The target is DNA polymerase subunit beta from Cyanobacteriota.

Target sequence: MEEQVGLTQVASTQSVDEILQERLGVDRSTISGLCERFGIVEMGLFGSVLREDFRVAGDAPSDVDVLVEFGPEHRMTWQSWQELNGALSELFGRRVDVVQKQLLENPYRRSNILKTHRVIYG

Starting binder sequence: MKKEELEEALEILERIIKEARKYSEYFQSLLVLRQMLSDLLRNEDPDEEEAEDILEAIREAKEMWSEIDPELGELFDELERVYEKYENQ

Modelled complex:
């Protein structure tokens, strides 16, 4: 459940490209290659990575929240799920919380994520 | 016959998901497992690799969740037992 009714809700003024480069140290070509490998047709960022309260470094760096959508022919296996989580964590250099758009059940969380997310692939 | 065990396993997993909502760690993996079980229930000709993949997932989730919440570990024990009845038929 989303417990971060934050003390700061201030969105970052950075562009998506600035967030990717400056906060995460990743580029779009690497993201595109990963998405193609795993059958992802759309990936977006949401949560604190898009806000001023994102902790880039230190004792407790913030997790990165990603929203993914798989293609209609995609079949998830347990191994491929674990591989995706590992690849994203390695790519972003921190814990990544992978949320599937098709599996969002809580209507308040779903509405907030869809309203605020920023597409990085697709 | 086989569908009854899968339906029971899915019911147990729904109970696990309901109790696990208060934990953020590994919760998305439970949703993946639910989707895999649901897909298996709908599949009229499941292959053996799909069924074995799900059993591995249940056992890995049990190990993780038993350390987080022993009551959830007990629900995973039940899930594993019911699912093994399906796979052993």

Every structure and every effect on binding described here comes from a prediction model, not from a measurement at the bench.

## Candidate 1: A57G

We begin with A57G, and predicted affinity increases. In the starting design, A57 on the binder's third helix rests against the target's W78. Glycine has no methyl group to offer and only grazes that tryptophan. The neighbours shift too: binder L33 picks up contact with W78, while binder V32 loses it. Glycine usually costs a helix some stability, so why might it help? A reasonable inference is that the large indole ring settles better with a little more room. A57G becomes the working design.

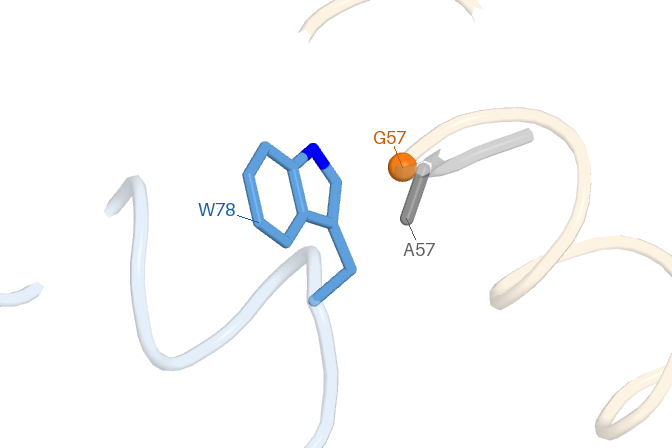
A57G beside target W78, with the old side chain in gray, the new one in orange and the target in blue. Throughout, dashed lines are the polar contacts of just the one model drawn; the text follows the consensus of the predictions, so the two can differ.

## Candidate 2: Q28R/L33H/R34H/E60R

With Q28R/L33H/R34H/E60R, predicted binding is far weaker. The model cannot place this binder reliably, so we can only look at what the old residues do. Binder Q28 lies against target W81 and V99 and hydrogen-bonds to the backbone of Q100. Binder L33 and E60 both meet target W78, the glutamate with a hydrogen bond, and binder R34 forms a salt bridge with target E105. All of that is put at risk at once, so we cannot single out a cause.

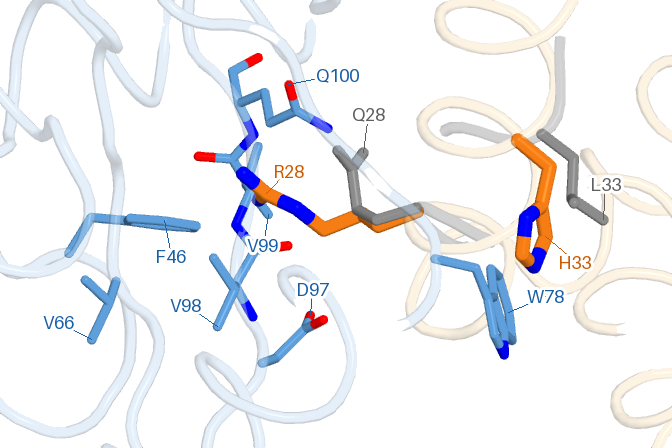
Q28R/L33H laid onto the earlier design's pose, with target residues including W78, V99 and Q100.

## Candidate 3: E25D/M36N/G57I

E25D/M36N/G57I comes out far behind in the prediction, with no dependable bound structure. In the working design, the binder's loop residue E25 only brushes target R95, whereas M36, on the second helix, nestles against target T77 and W78. Asparagine is shorter and more polar than methionine, and isoleucine fills the space that glycine leaves beside W78. Either could plausibly disturb the fit around that ring.

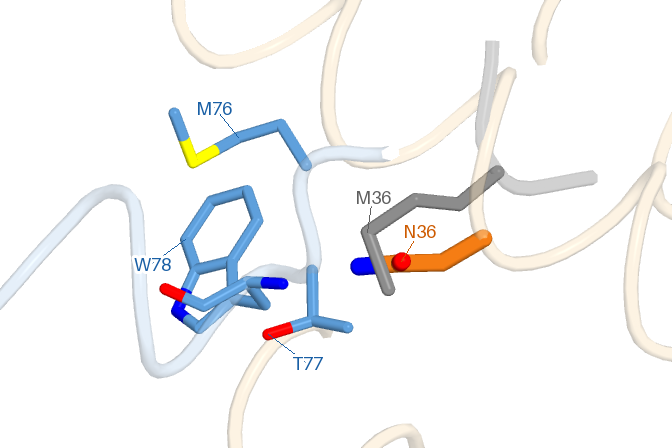
M36N with target M76, T77 and W78.

## Candidate 4: V32I/L33Y/E56L

V32I/L33Y/E56L is a much poorer predicted binder, and its position on the target is uncertain. Before the change, binder V32 touches target W81, binder L33 touches target W78, and binder E56 just reaches the same W78. Hydrophobic replacements might seem natural next to two tryptophans. But positions 32 and 33 both grow, and crowding is one possible explanation.

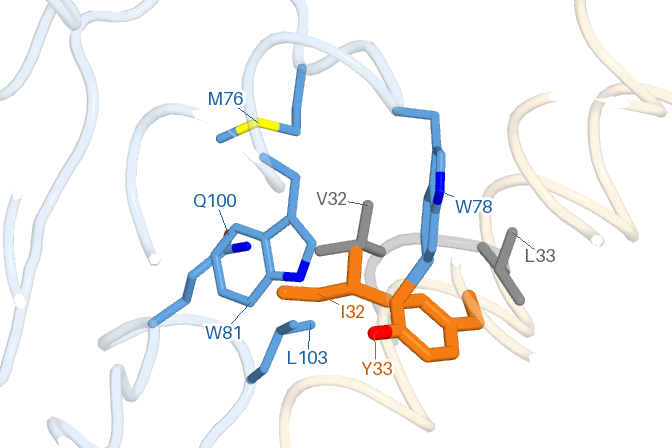
V32I/L33Y with target residues including W78 and W81.

## Candidate 5: E56F

For E56F, predicted affinity is essentially unchanged. Where the binder's glutamate skims target W78, phenylalanine makes real contact with it. So position 56 can hold a large hydrophobic group, which makes E56L a less likely culprit in the previous candidate. Notice also that an added contact need not bring a predicted gain. We keep the working design as it is.

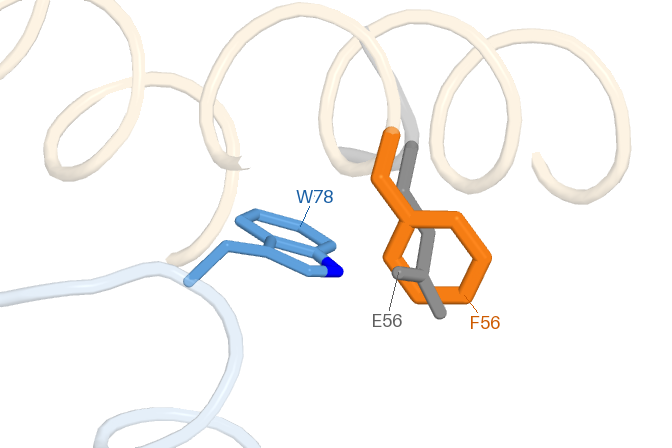
E56F next to target W78.

## Candidate 6: Q28E/D39Q/E56Q/E60D

Q28E/D39Q/E56Q/E60D outperforms the working design in silico. Binder E28 still lies against target W81 and V99, but trades the glutamine's backbone hydrogen bond to target Q100 for a salt bridge with target R109. Binder Q39 lightly touches target R75 and M76, where the aspartate has no lasting contact. On the third helix, Q56 still only grazes target W78, and the shorter D60 keeps both the packing and the hydrogen bond to it.

The new charge pair is the most visible change and an attractive explanation, though no replacement here is tested alone. All four go into the working design.

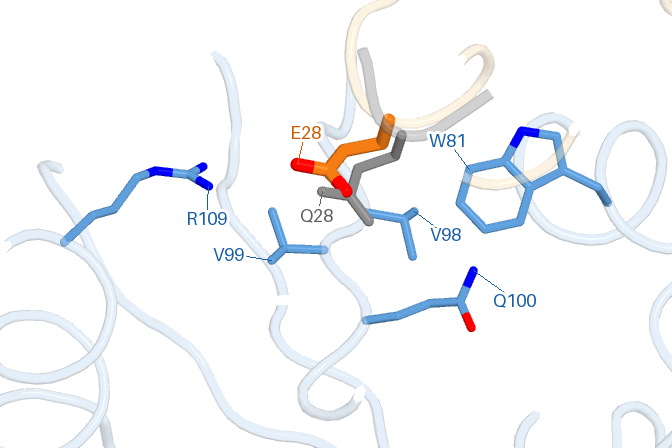
Q28E with target residues including W81, V99, Q100 and R109.

## Candidate 7: S29N/M36L/A61I

Now take S29N/M36L/A61I: predicted binding is stronger. Binder N29 does what the serine does, touching target W78 and hydrogen-bonding to W81. Binder L36 keeps the methionine's contacts with target T77 and W78 and adds M76. Binder I61 reaches W78, with which the alanine makes no stable contact.

Elsewhere, binder Y26 settles against target R95 and binder Q35 against target M76, while binder E28 loses its packing with W81 and binder L33 its packing with W78. The gain may come from a better hydrophobic fit around target M76 and W78, but the credit belongs to the set. We carry all three forward.

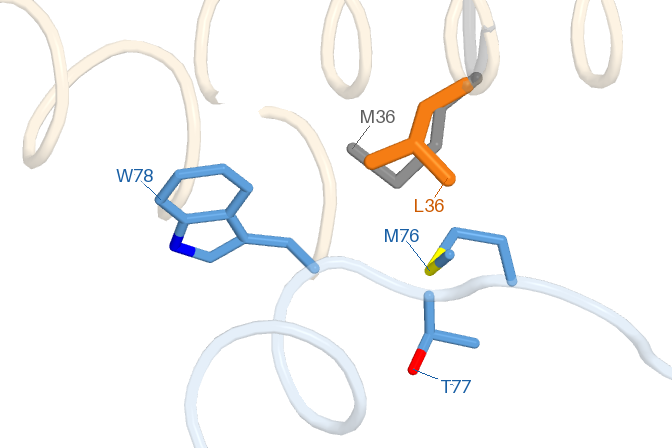
M36L with target M76, T77 and W78.

## Candidate 8: E28R/L31F/D53N/G57A

Predicted affinity decreases sharply with E28R/L31F/D53N/G57A. Binder R28 finds a salt bridge with target D97, but it gives up the one with target R109 and puts a positive charge close to that arginine. Binder F31 loses the leucine's contact with target L103. Binder N53 keeps the aspartate's packing and backbone hydrogen bond with target W78, but drops the contact with T77 and the bond to the backbone of Q79. Binder A57 presses on W78 again, undoing the first replacement, and binder Y26 leaves target R95. Charge repulsion and lost contacts probably add up here.

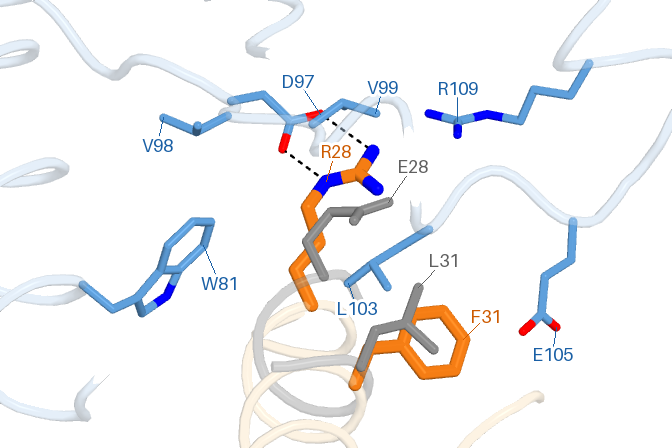
E28R/L31F with target residues including D97, V99, L103 and R109.

## Candidate 9: E44P

E44P comes out level in the prediction. This position is in a binder loop, and neither residue has a steady contact with the target. Loops often accommodate proline, and this one appears to, without any benefit. The working design retains E44.

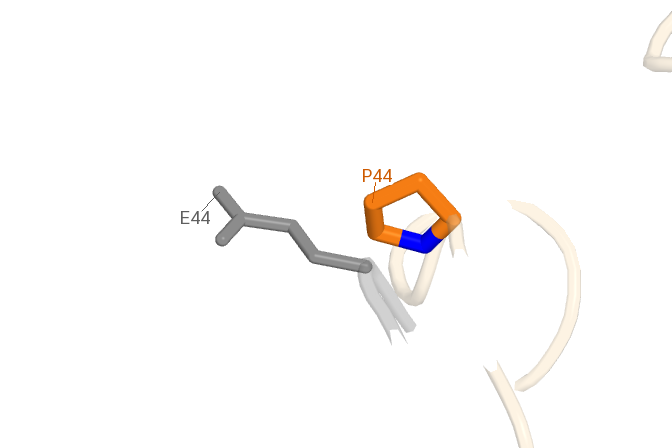
E44P, with no target residue near enough to be drawn.

## Candidate 10: F27Y

With F27Y, predicted binding stays about the same. Neither ring at this position on the binder's second helix engages the target consistently, so the added hydroxyl has no evident partner there. Binder Y26 loses contact with target R95, which suggests that this contact matters little. We do not adopt the replacement.

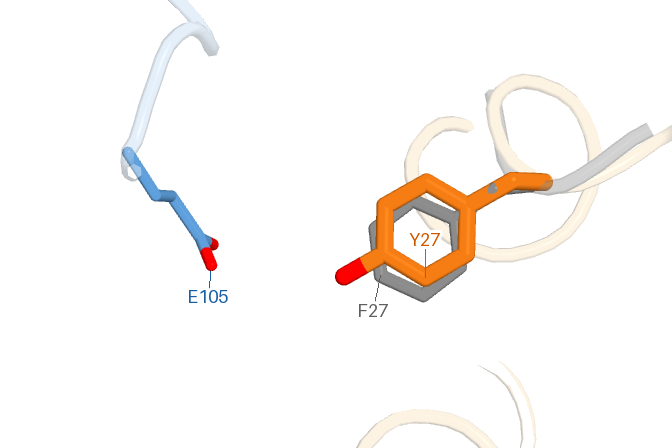
F27Y with target E105.

## Candidate 11: L72I

L72I is neither a better nor a poorer predicted binder. Position 72 is on the binder's fourth helix, away from the target, and exchanging one hydrophobic isomer for another leaves it out of contact. The leucine stays.

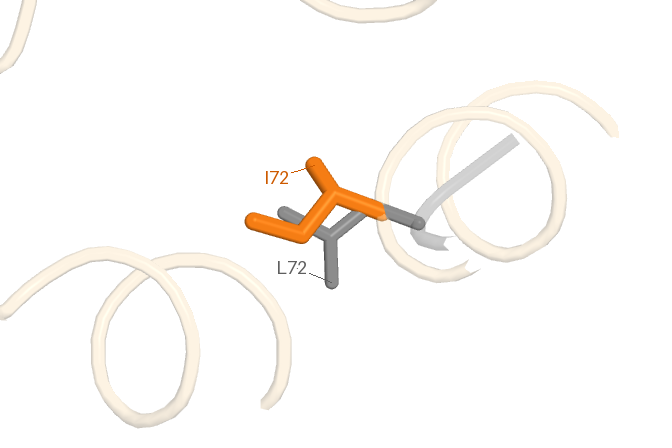
L72I, with no target residue in drawing range.

## Candidate 12: Y83F

Y83F performs on a par with the working design in silico. It removes a hydroxyl farther along the binder's fourth helix, where neither side chain reaches the target. The working design keeps its tyrosine.

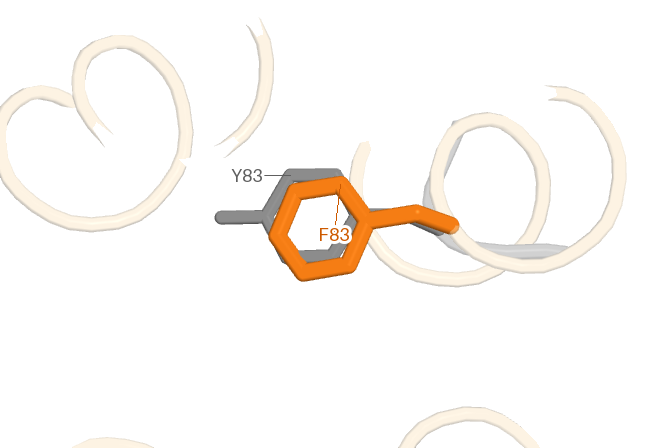
Y83F, with no target residue close enough to show.

## Candidate 13: V32D/R34L/E50N/D53K

V32D/R34L/E50N/D53K underperforms badly in silico, and the model settles on no trustworthy arrangement. In the working design, binder V32 sits among target M76, W78 and W81, a hydrophobic setting where a carboxylate should be costly to bury. Binder D53 hydrogen-bonds to the backbone of target W78 and Q79, and lysine cannot accept hydrogen bonds as aspartate does. Binder E50 has a salt bridge with target R75 that neutral asparagine cannot keep. Binder R34 by now has only slight contact with target E105, so the other three are the likelier sources of trouble.

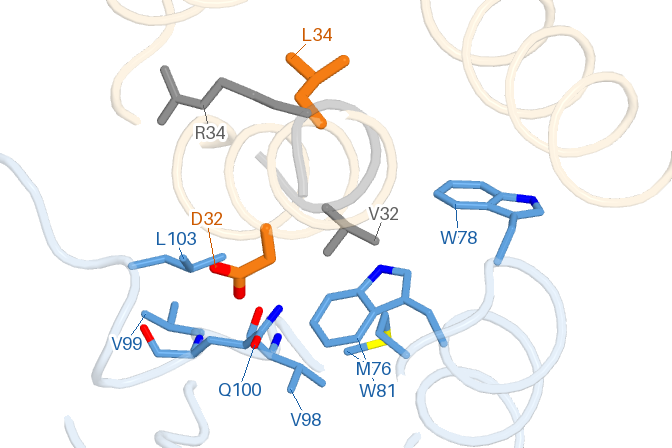
V32D/R34L superimposed on the earlier design's pose, with target residues including M76, W78 and W81.

## Candidate 14: E28D

E28D leaves predicted affinity about where it is. The shorter acid on the binder still touches target V99 and still pairs with target R109. Nearby, binder E25 gains packing and a salt bridge with target R95, as binder Y26 loses contact with it. Charge seems to matter more than exact length at position 28. We stay with glutamate.

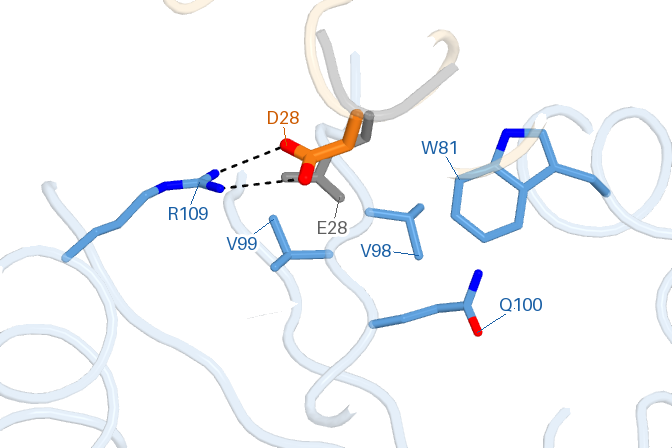
E28D with target residues including V99 and R109.

## Candidate 15: N29Q/L36Q/D53L

For N29Q/L36Q/D53L, predicted binding is much weaker, and we have no reliable complex to inspect. Lengthening binder N29 may misplace its hydrogen bond to target W81. Glutamine at binder position 36 puts a polar amide where leucine lies against target M76, T77 and W78. Leucine at binder position 53 cannot reproduce the aspartate's side-chain hydrogen bonding to the target backbone. This is the second large drop involving an amide at 36, though both come with other replacements.

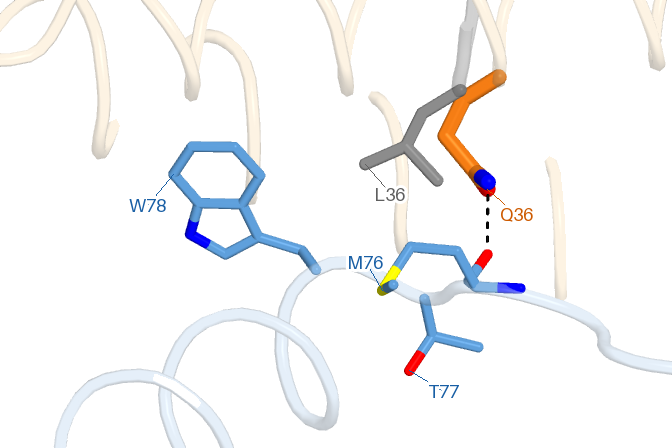
L36Q with target M76, T77 and W78.

## Candidate 16: N29F/L31Y/D53E

N29F/L31Y/D53E comes out behind in the prediction. Binder F29 spreads across target W78, W81 and N85, but loses the asparagine's hydrogen bond to W81. Binder Y31 keeps contact with target L103 and adds packing and a hydrogen bond with E105. Binder E53 preserves the aspartate's interactions, while binder Y26 slips off target R95. The new contacts look generous and do not explain the decline; the missing bond to W81 or strain from larger side chains might.

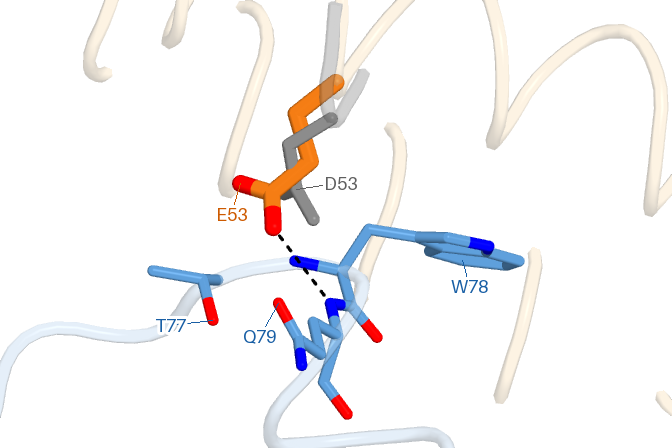
D53E with target T77, W78 and Q79.

## Candidate 17: R21Y/Y26D/G57V/M64L

R21Y/Y26D/G57V/M64L is a poorer predicted binder. Position 21, on the binder's first helix, has no steady target contact before or after. Binder D26 loses the tyrosine's contact with target R95, and binder L64 loses the methionine's light touch on target W78 and Q82.

Now watch binder position 57. Valine pushes up against target W78, and binder D53 loses its packing with T77 and W78 as well as its hydrogen bond to the W78 backbone. This fits the idea that bulk at 57 displaces the tryptophan, although valine is not tested alone.

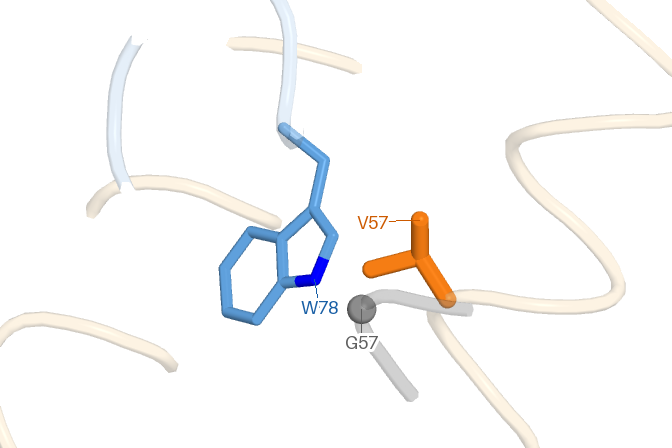
G57V beside target W78.

## Candidate 18: Q56K

Q56K makes no appreciable difference to predicted binding. In the working design, binder Q56 now lies against target W78, while lysine only brushes it. Binder Y26 again loses target R95. Together with E56F, this suggests that position 56 tolerates quite different chemistries. We keep the glutamine.

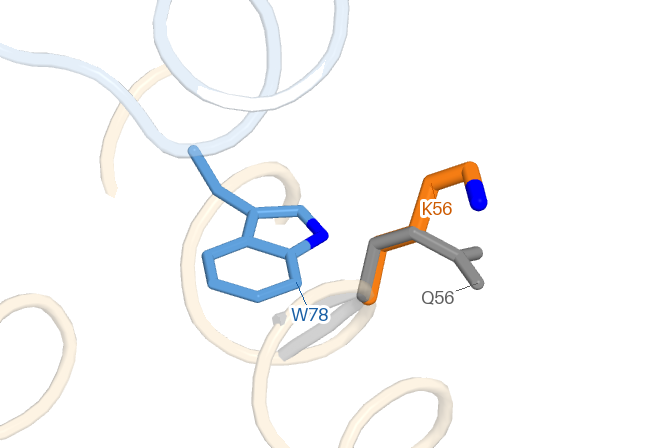
Q56K next to target W78.

## Candidate 19: Q35E/E44P/L75Y

With Q35E/E44P/L75Y, predicted affinity decreases. Binder Q35 rests on target M76 and hydrogen-bonds to target Q100; glutamate loses both interactions and just grazes target L103. Binder E28 also loses its salt bridge with target R109, and binder V32 its contact with target M76.

E44P is neutral on its own, and binder position 75 touches the target with neither residue. That points toward Q35E, which swaps an amide for a charged group that cannot donate a hydrogen bond. Still, we cannot exclude an effect of L75Y on the binder's fold.

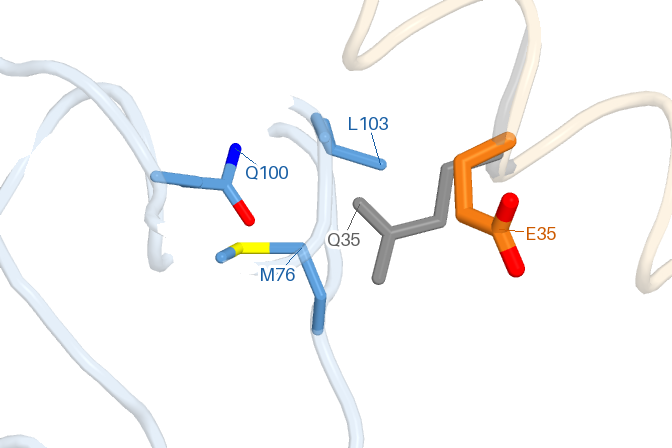
Q35E with target M76, Q100 and L103.

## The design and its target

The best design overall is candidate 7, which carries Q28E/S29N/M36L/D39Q/E56Q/A57G/E60D/A61I. Its predicted binding is far stronger than that of the starting design, and the model is confident about its interface.

Final binder sequence: MKKEELEEALEILERIIKEARKYSEYFENLLVLRQLLSQLLRNEDPDEEEAEDILQGIRDIKEMWSEIDPELGELFDELERVYEKYENQ

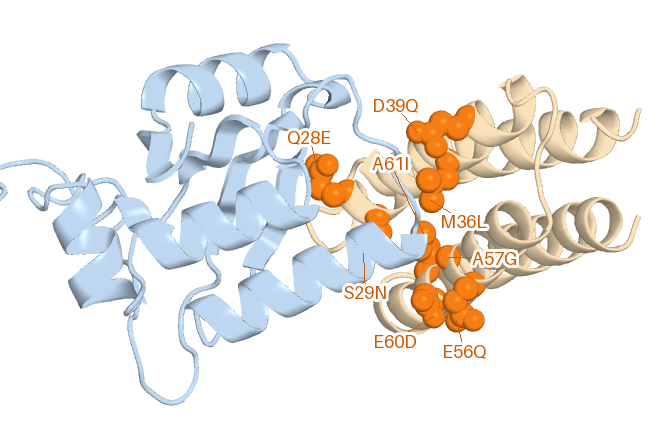
The whole final complex, with the target in pale blue, the binder in pale orange and the side chains that differ from the start as orange spheres.

So what does this target want? Above all, the predictions favor a close but uncrowded fit around its W78, built from the binder's second and third helices. They favor moderate-sized hydrophobic side chains on the binder: V32 against target M76, W78 and W81, L36 against M76, T77 and W78, and I61 against W78. Binder L31 covers target L103. At binder position 57 they favor glycine, the one gain traced to a single replacement.

Around that packing, the favored design has well-placed polar groups. Binder D53 bonds to the backbone of target W78 and Q79, binder D60 to W78, binder N29 to W81, and binder Q35 to Q100. An acid at binder position 28, either glutamate or aspartate, pairs with target R109, and binder E50 pairs with target R75. Binder position 56 is permissive, and the contact between binder Y26 and target R95 appears dispensable.

The predictions argue against adding bulk at binder position 57. More tentatively, since the evidence comes from combined replacements, they disfavor arginine at 28, aromatic rings at 29 and 31, a negative charge at 32 or 35, an amide at 36, and losing the acid at 53. Here the predictions reward side chains that fit and find the right partner, and simply touching more of the target is not enough.